Nanobody mutations at a helical site on a Sel1 repeat protein

The target, a Sel1 repeat family protein from Pseudomonas mangrovi (possibly one domain of it): MRVALWLLDQPRIGQTMSVKRIAGHLLKTPARQGVVQAQARLGQLLCSDCDNQRDRRIGMQLLRQAARAGDRRASELALRLERKGSCREL

The starting binder, a 121-residue nanobody: QVQLQESGGGLVQAGGSLRLSCAASGRTDGIDNMGWFRQAPGTEREFVAAIIWSSGSTYYADSVKGRFTISIDKAKNTVYLQMNSLKPEDTAVYYCAALVRLPDGSRETYWGQGTQVTVSS

Folding the sequences together gives this model.
């Protein structure tokens, strides 16, 4: 999880497909195990892929789970996506 | 403050090998992770490899997996990148990076200046 967060937090580099692919892979296990920060970050990552509807649905589910657990980032992102309905406005 | 100095870059023919080094100096007692990134002309900087300082766990980009090996020498505060089976598409400036925990508990990323690797066909 630490390496995934480090990579995603790098300016510009964190937005590249190579980083997103690796970070997404590294976050799956802790997210399945209920680690709230992993759920929030993986949820955000999946929702940012406007070309993949399945990933957006899974991402929204993860954001809602993290929001219920008290994660403020996930709460704000989930609310914003529900109001806007489009990841292009994120 | 942490300073990172890369070395070991150069010109090599396709199929060849190079070993990059990155020595950390300054306040190095808080190093959490180190890694390698690269940037070819006209592209964005991309991830190559990372290593967790405490556990030695390693992570690689798909494009280099099986060809590159990241390792550390904790006594020298140095990370290495062994690059085997080099291809022309590996041509780039290679940057060392370190995630460091500061005394106040915050974390910052420090970057080296880069070392050129050129793979000719």
């Amino acid at each position: 999880m630490r390496v995934a967060l480090w990579l995603l937090d790098q300016p510009r580099i964190g937005q590249t497909m190579s980083v997103k692919r690796i970070a997404g892979h590294l976050l799956k296990t802790p997210a399945r195990q209920g680690v709230v920060q992993a759920q929030a970050r993986l949820g955000q990552l999946l929702c940012s892929d406007c070309d993949n509807q399945r990933d957006r649905r899974i991402g929204m589910q993860l954001l809602r789970q993290a929001a219920r657990a008290g994660d403020r980032r996930a709460s704000e992102l989930a609310l914003r996506l529900e109001r806007k309905g489009s990841c292009r406005e994120l | 403050q942490v300073q990172l100095q890369e070395s070991g870059g150069g010109l090599v023919q396709a199929g060849g090998s190079l070993r990059l080094s990155c020595a950390a100096s300054g306040r190095t007692d808080g190093i959490d992770n180190m890694g390698w990134f690269r940037q070819a002309p006209g592209t964005e900087r991309e991830f190559v490899a990372a290593i967790i300082w405490s556990s030695g766990s390693t992570y690689y980009a798909d494009s280099v997996k099986g060809r590159f090996t990241i390792s550390i020498d904790k006594a020298k505060n140095t990370v290495y990148l062994q690059m085997n089976s080099l291809k022309p598409e590996d041509t780039a400036v290679y940057y060392c990076a370190a995630l460091v925990r500061l005394p106040d508990g915050s974390r910052e990323t420090y970057w080296g200046q880069g070392t050129q690797v050129t793979v000719s066909s």

The site was mostly helical and nonpolar, taking in the target's Arg2, Val3, Trp6, Leu7, Ile13, Ile22 and Leu26, plus Gln10 in a loop. The nanobody's Asn33, Phe37, Ala97, Leu99 and Thr109 gathered around Trp6, while its framework and CDR2 covered neighboring hydrophobic residues. Numbering runs sequentially along each chain and follows no antibody scheme.

All structures and binding changes here were computed, and none was observed in an experiment. Each trial added one mutation to the baseline, the best design up to that point.

The first trial, D32Y in CDR1, was predicted to leave binding about the same. Asp32 only grazed the target's Arg2, and the larger tyrosine did no more. The binder's Arg107 moved close to Arg2, pairing like charges, with no evident net cost. Asp32 was kept.

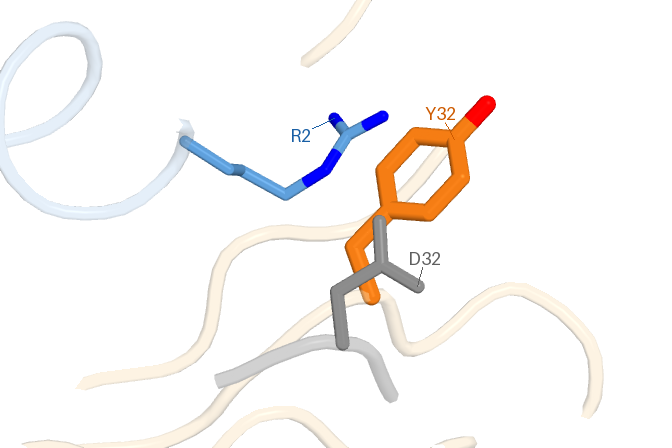
D32Y beside the target's Arg2, with the old side chain in gray, the new one in orange and target residues in blue. Each close-up shows one of several predicted models, with close polar atoms joined by dashes; a bond that most other predictions lack is treated as absent in the text.

M34Q, also in CDR1, made little difference to predicted binding and was not adopted. Methionine and glutamine both had only slight contact with the target's Trp6. This position usually points into a nanobody's core, which may explain why the interface was indifferent to its polarity.

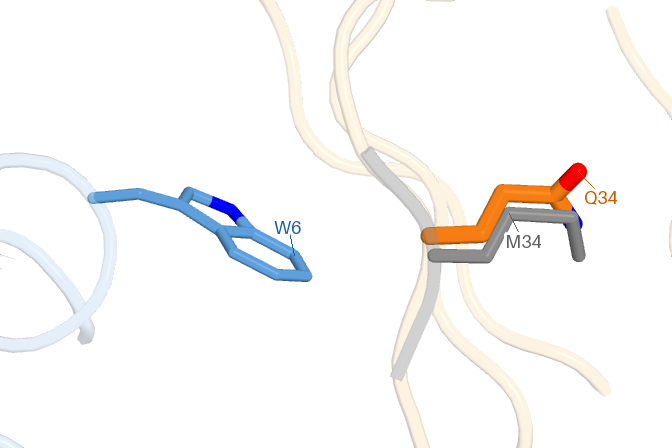
M34Q with the target's Trp6.

G35I was predicted to weaken binding. Gly35 in CDR1 lay at the edge of contact with the target's Trp6, and with isoleucine there the complex had no reliable modelled arrangement. Isoleucine branches right next to the backbone, so it may have needed more room than was available.

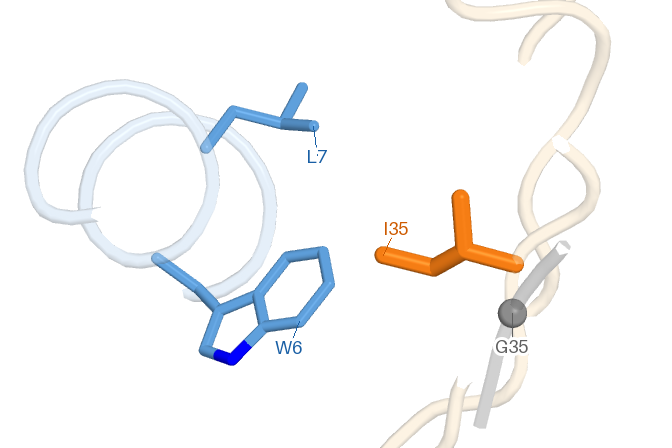
G35I with the target's Trp6 and Leu7.

With A50Y in CDR2, predicted binding weakened sharply. Ala50 lightly touched the target's Val3 and Trp6, whereas the tyrosine variant could not be placed with confidence. A plausible reading is that the small alanine let the helix approach and a large ring obstructed it.

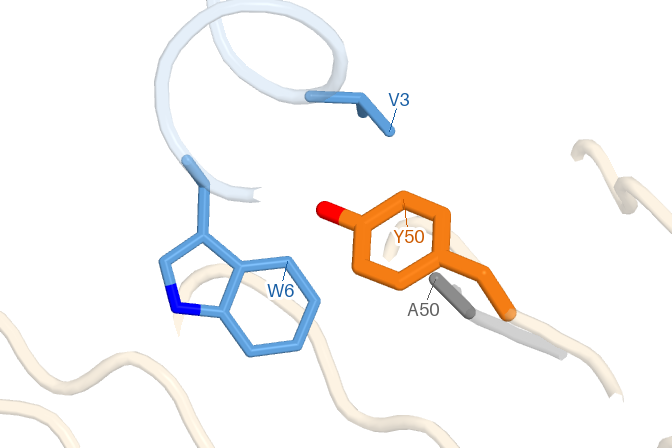
A50Y with the target's Val3 and Trp6.

A97E in CDR3 was also predicted to weaken binding greatly. Ala97 had rested against the target's Trp6, and no dependable docked structure emerged with glutamate. The mutation added both length and charge to a close nonpolar contact, and either could have been responsible.

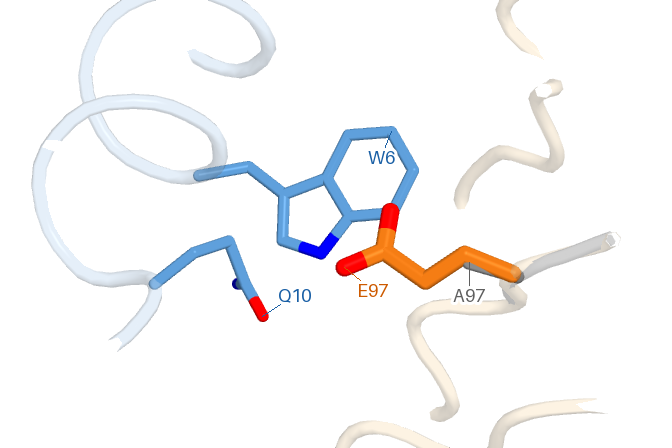
A97E, laid onto the earlier design's pose, with the target's Trp6 and Gln10.

L99F, further along CDR3, weakened binding in the prediction. Leucine and phenylalanine both packed against the target's Trp6, so the contacts did not explain the loss. Placing one aromatic ring beside another was not enough to improve the design.

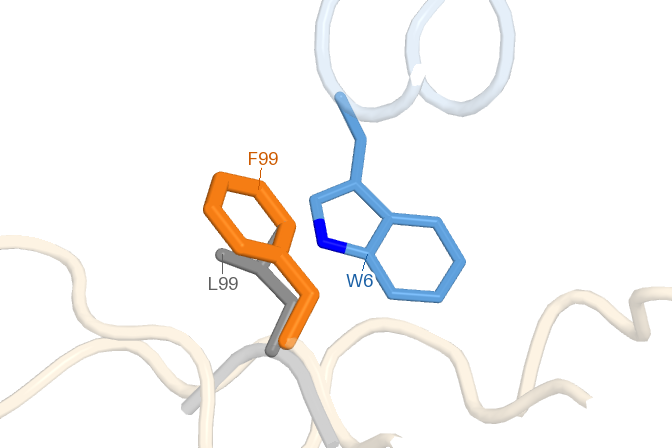
L99F with the target's Trp6.

For N33W in CDR1, the prediction was again weaker binding. Asn33 had lain against the target's Trp6, but the tryptophan variant's position on the target was uncertain. The bulky indole may have crowded a space that suited a compact polar residue.

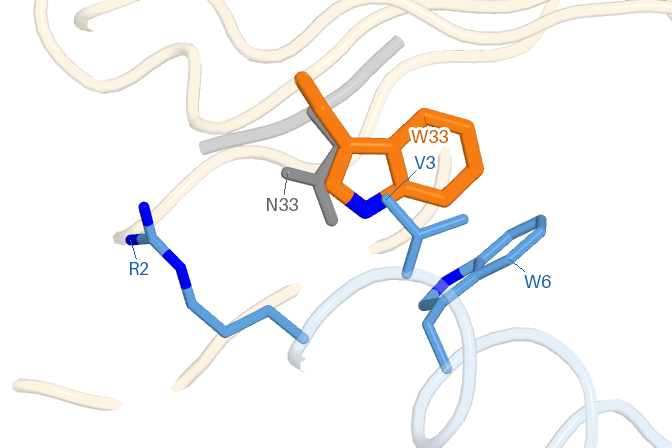
N33W with the target's Arg2, Val3 and Trp6.

G35F was predicted to weaken binding as well. Glycine's marginal contact with the target's Trp6 gave way to a complex that could not be modelled confidently. Isoleucine and phenylalanine differ in shape but are both large, which suggested size as their shared problem. The starting design remained the baseline.

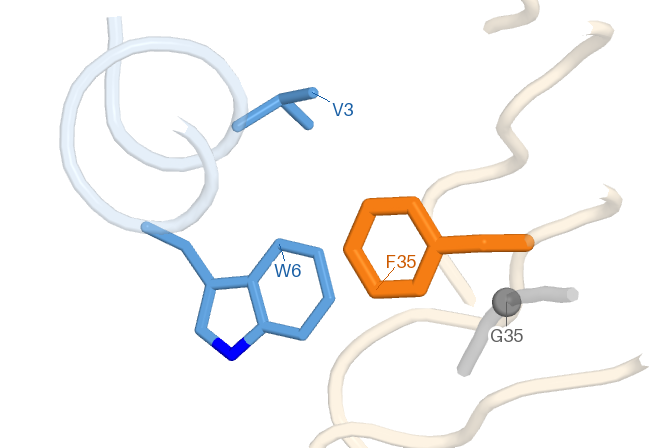
G35F with the target's Val3 and Trp6.

I52D in CDR2 was predicted to strengthen binding, and it became the baseline. Ile52 had packed against the target's Val3, which aspartate only brushed. Elsewhere, the binder's Asp32 and Leu99 gained contact with the target's Arg2, and its Glu44 with the target's Arg12. A shorter side chain may have let the partners settle differently, and a negative charge could suit the neighborhood of Arg2, although Asp52 formed no salt bridge in this model.

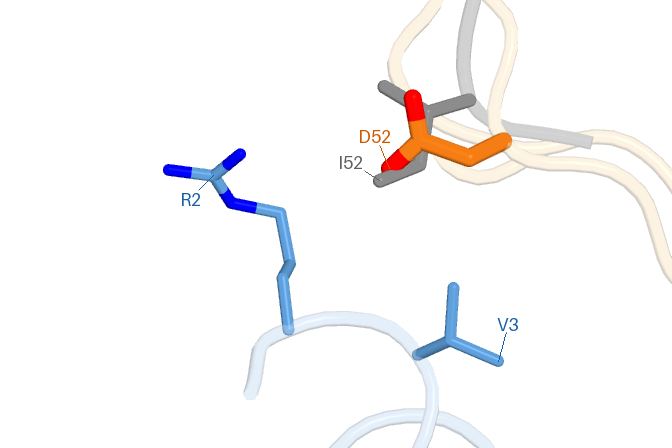
I52D with the target's Arg2 and Val3.

L99E strengthened predicted binding further and was carried forward with I52D. Leu99 had touched the target's Arg2 and Trp6, while glutamate touched only Trp6. The binder's Asp32 and Glu44 also lost their new contacts, so packing did not account for the gain. Glutamate can lay its methylene groups against a ring while leaving its charged tip exposed, and that charge may have complemented the nearby Arg2 at a distance.

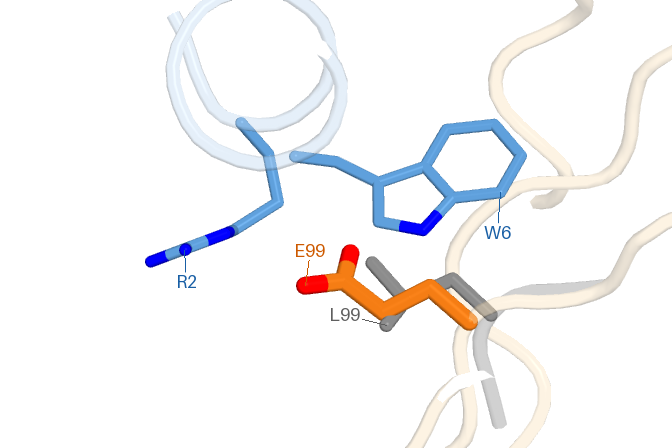
L99E with the target's Arg2 and Trp6.

T109L in CDR3 brought a large predicted weakening of binding. Thr109 had hydrogen-bonded to the target's Trp6 and Gln10 and packed against Trp6, and the leucine variant found no convincing placement. Leucine lacks threonine's hydroxyl and takes more space, so lost polar anchoring, perhaps with crowding, was a likely cause.

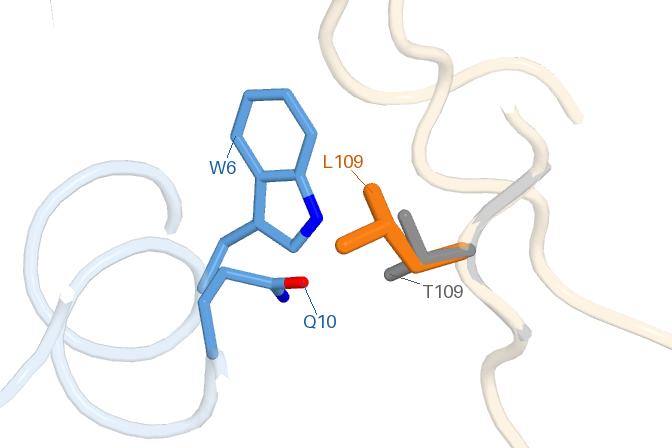
T109L, laid onto the earlier design's pose, with the target's Trp6 and Gln10.

A97F was predicted to weaken binding severely. In place of alanine's contact with the target's Trp6, there was no trustworthy bound arrangement. Since a charged and a nonpolar replacement had both fared badly, limited room at position 97 was the simplest common explanation.

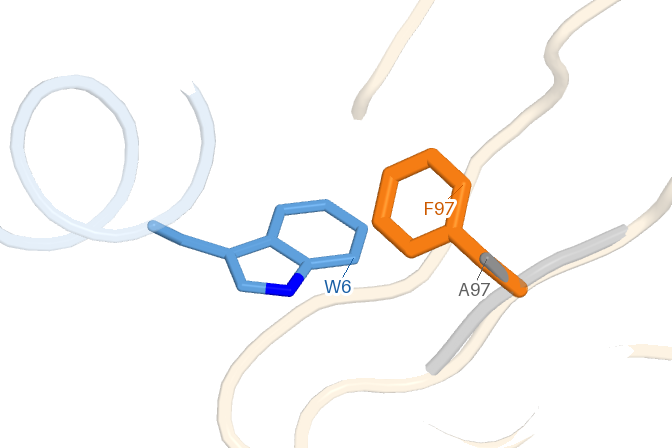
A97F, laid onto the earlier design's pose, with the target's Trp6.

R107G in CDR3 left predicted binding essentially unchanged. Arg107 had packed against the target's Arg2 despite their like charges. Glycine made no lasting contact with the target, while the binder's Phe47 gained one with the target's Val19. Relief of repulsion may have been offset by lost packing, or neither mattered much. The baseline kept Arg107.

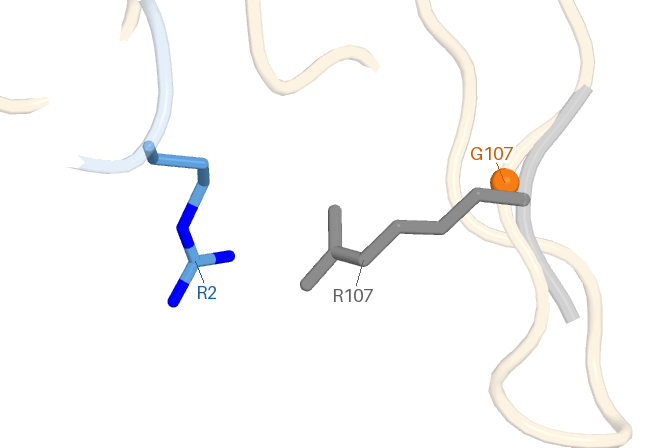
R107G with the target's Arg2.

G35M was predicted to weaken binding greatly. Unlike the glycine, methionine packed against the target's Trp6 and Leu7. The binder also gained contact between Asp32 and the target's Arg2, a salt bridge from Asp52 to Arg2, and a hydrogen bond from Glu99 to Trp6. However, its Asn33 and Ala97 lost their packing on Trp6, and its Asp62 lost a salt bridge to the target's Arg21. The long side chain seemed to displace Trp6 from its usual neighbors, a cost that the attractive new contacts apparently could not repay.

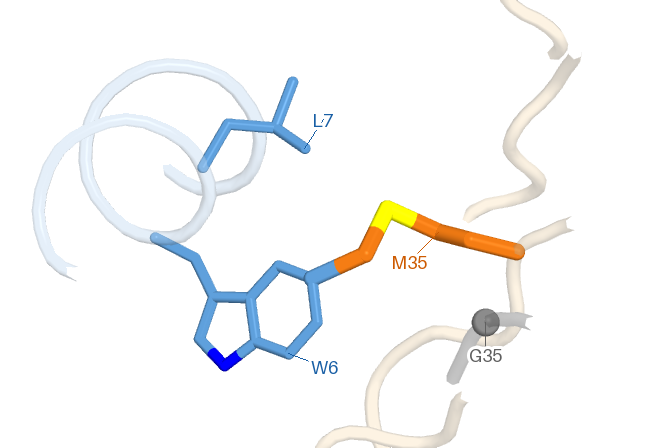
G35M with the target's Trp6 and Leu7.

G35A was predicted to strengthen binding and joined I52D/L99E in the baseline. Alanine packed against the target's Trp6 where glycine had scarcely reached it, and Asn33 and Ala97 kept their contacts. In the framework, Phe37 traded Trp6 for the target's Val19, and Phe47 gained packing and a backbone hydrogen bond with the target's Ser18. The Asp62 salt bridge to Arg21 was lost here too, so that loss alone was unlikely to explain the methionine result. The series at position 35 suggested a gap about the size of a methyl group.

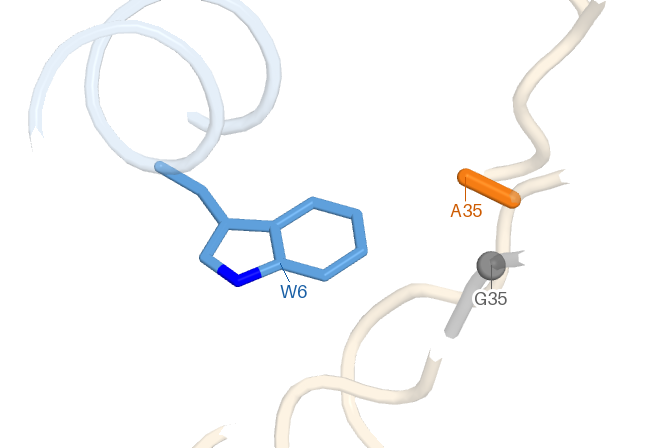
G35A with the target's Trp6.

E99L, which restored the original leucine, was predicted to weaken binding, so Glu99 stayed. Leucine added contact with the target's Arg2 to the packing on Trp6, and the binder's Asn33 gained a hydrogen bond to Arg2. Meanwhile, Phe37 lost its packing on the target's Val19, and Phe47 its packing on Ser18. Glutamate had now been preferred to leucine in two backgrounds, consistent with a benefit from negative charge here.

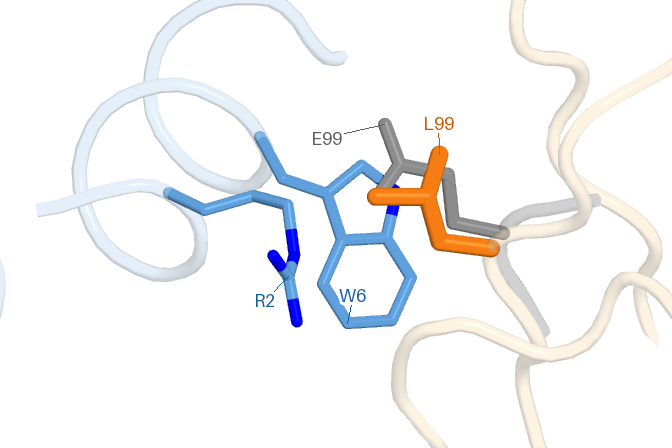
E99L with the target's Arg2 and Trp6.

The best design overall carried G35A/I52D/L99E. It was predicted to bind far more strongly than the starting nanobody, with moderate confidence in the modelled interface.

Its sequence: QVQLQESGGGLVQAGGSLRLSCAASGRTDGIDNMAWFRQAPGTEREFVAAIDWSSGSTYYADSVKGRFTISIDKAKNTVYLQMNSLKPEDTAVYYCAAEVRLPDGSRETYWGQGTQVTVSS

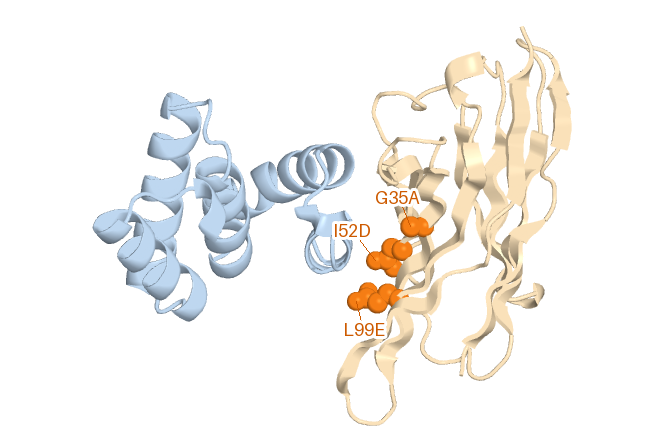
The final complex, with the target in pale blue, the binder in pale orange and the side chains that differ from the start as orange spheres.

The predictions favored a binder that fitted closely around the target's Trp6 using modest side chains: alanine at 35 and 97, asparagine at 33, and threonine at 109, hydrogen-bonded to Trp6 and Gln10. Toward the Arg2 end of the helix, they favored aspartate at 52 and glutamate at 99, though neither formed a salt bridge in the final model. The changes tried at 32, 34 and 107 mattered little.

The binder's aromatic residues covered the surrounding surface, with Phe37 on the target's Leu7, Ile13 and Val19, Phe47 on Leu7, Ser18 and Ile22, Tyr59 on Val3 and Leu26, and Trp111 on Ile13. Its Glu44 also touched the target's Thr16. None of these was mutated, so their importance rested on contacts alone.

The predictions disfavored bulky side chains at 33, 35, 50 and 97, hydrophobic residues in place of Glu99, and leucine in place of Thr109. Around Trp6, they rewarded filling a small gap while leaving the neighboring packing largely in place.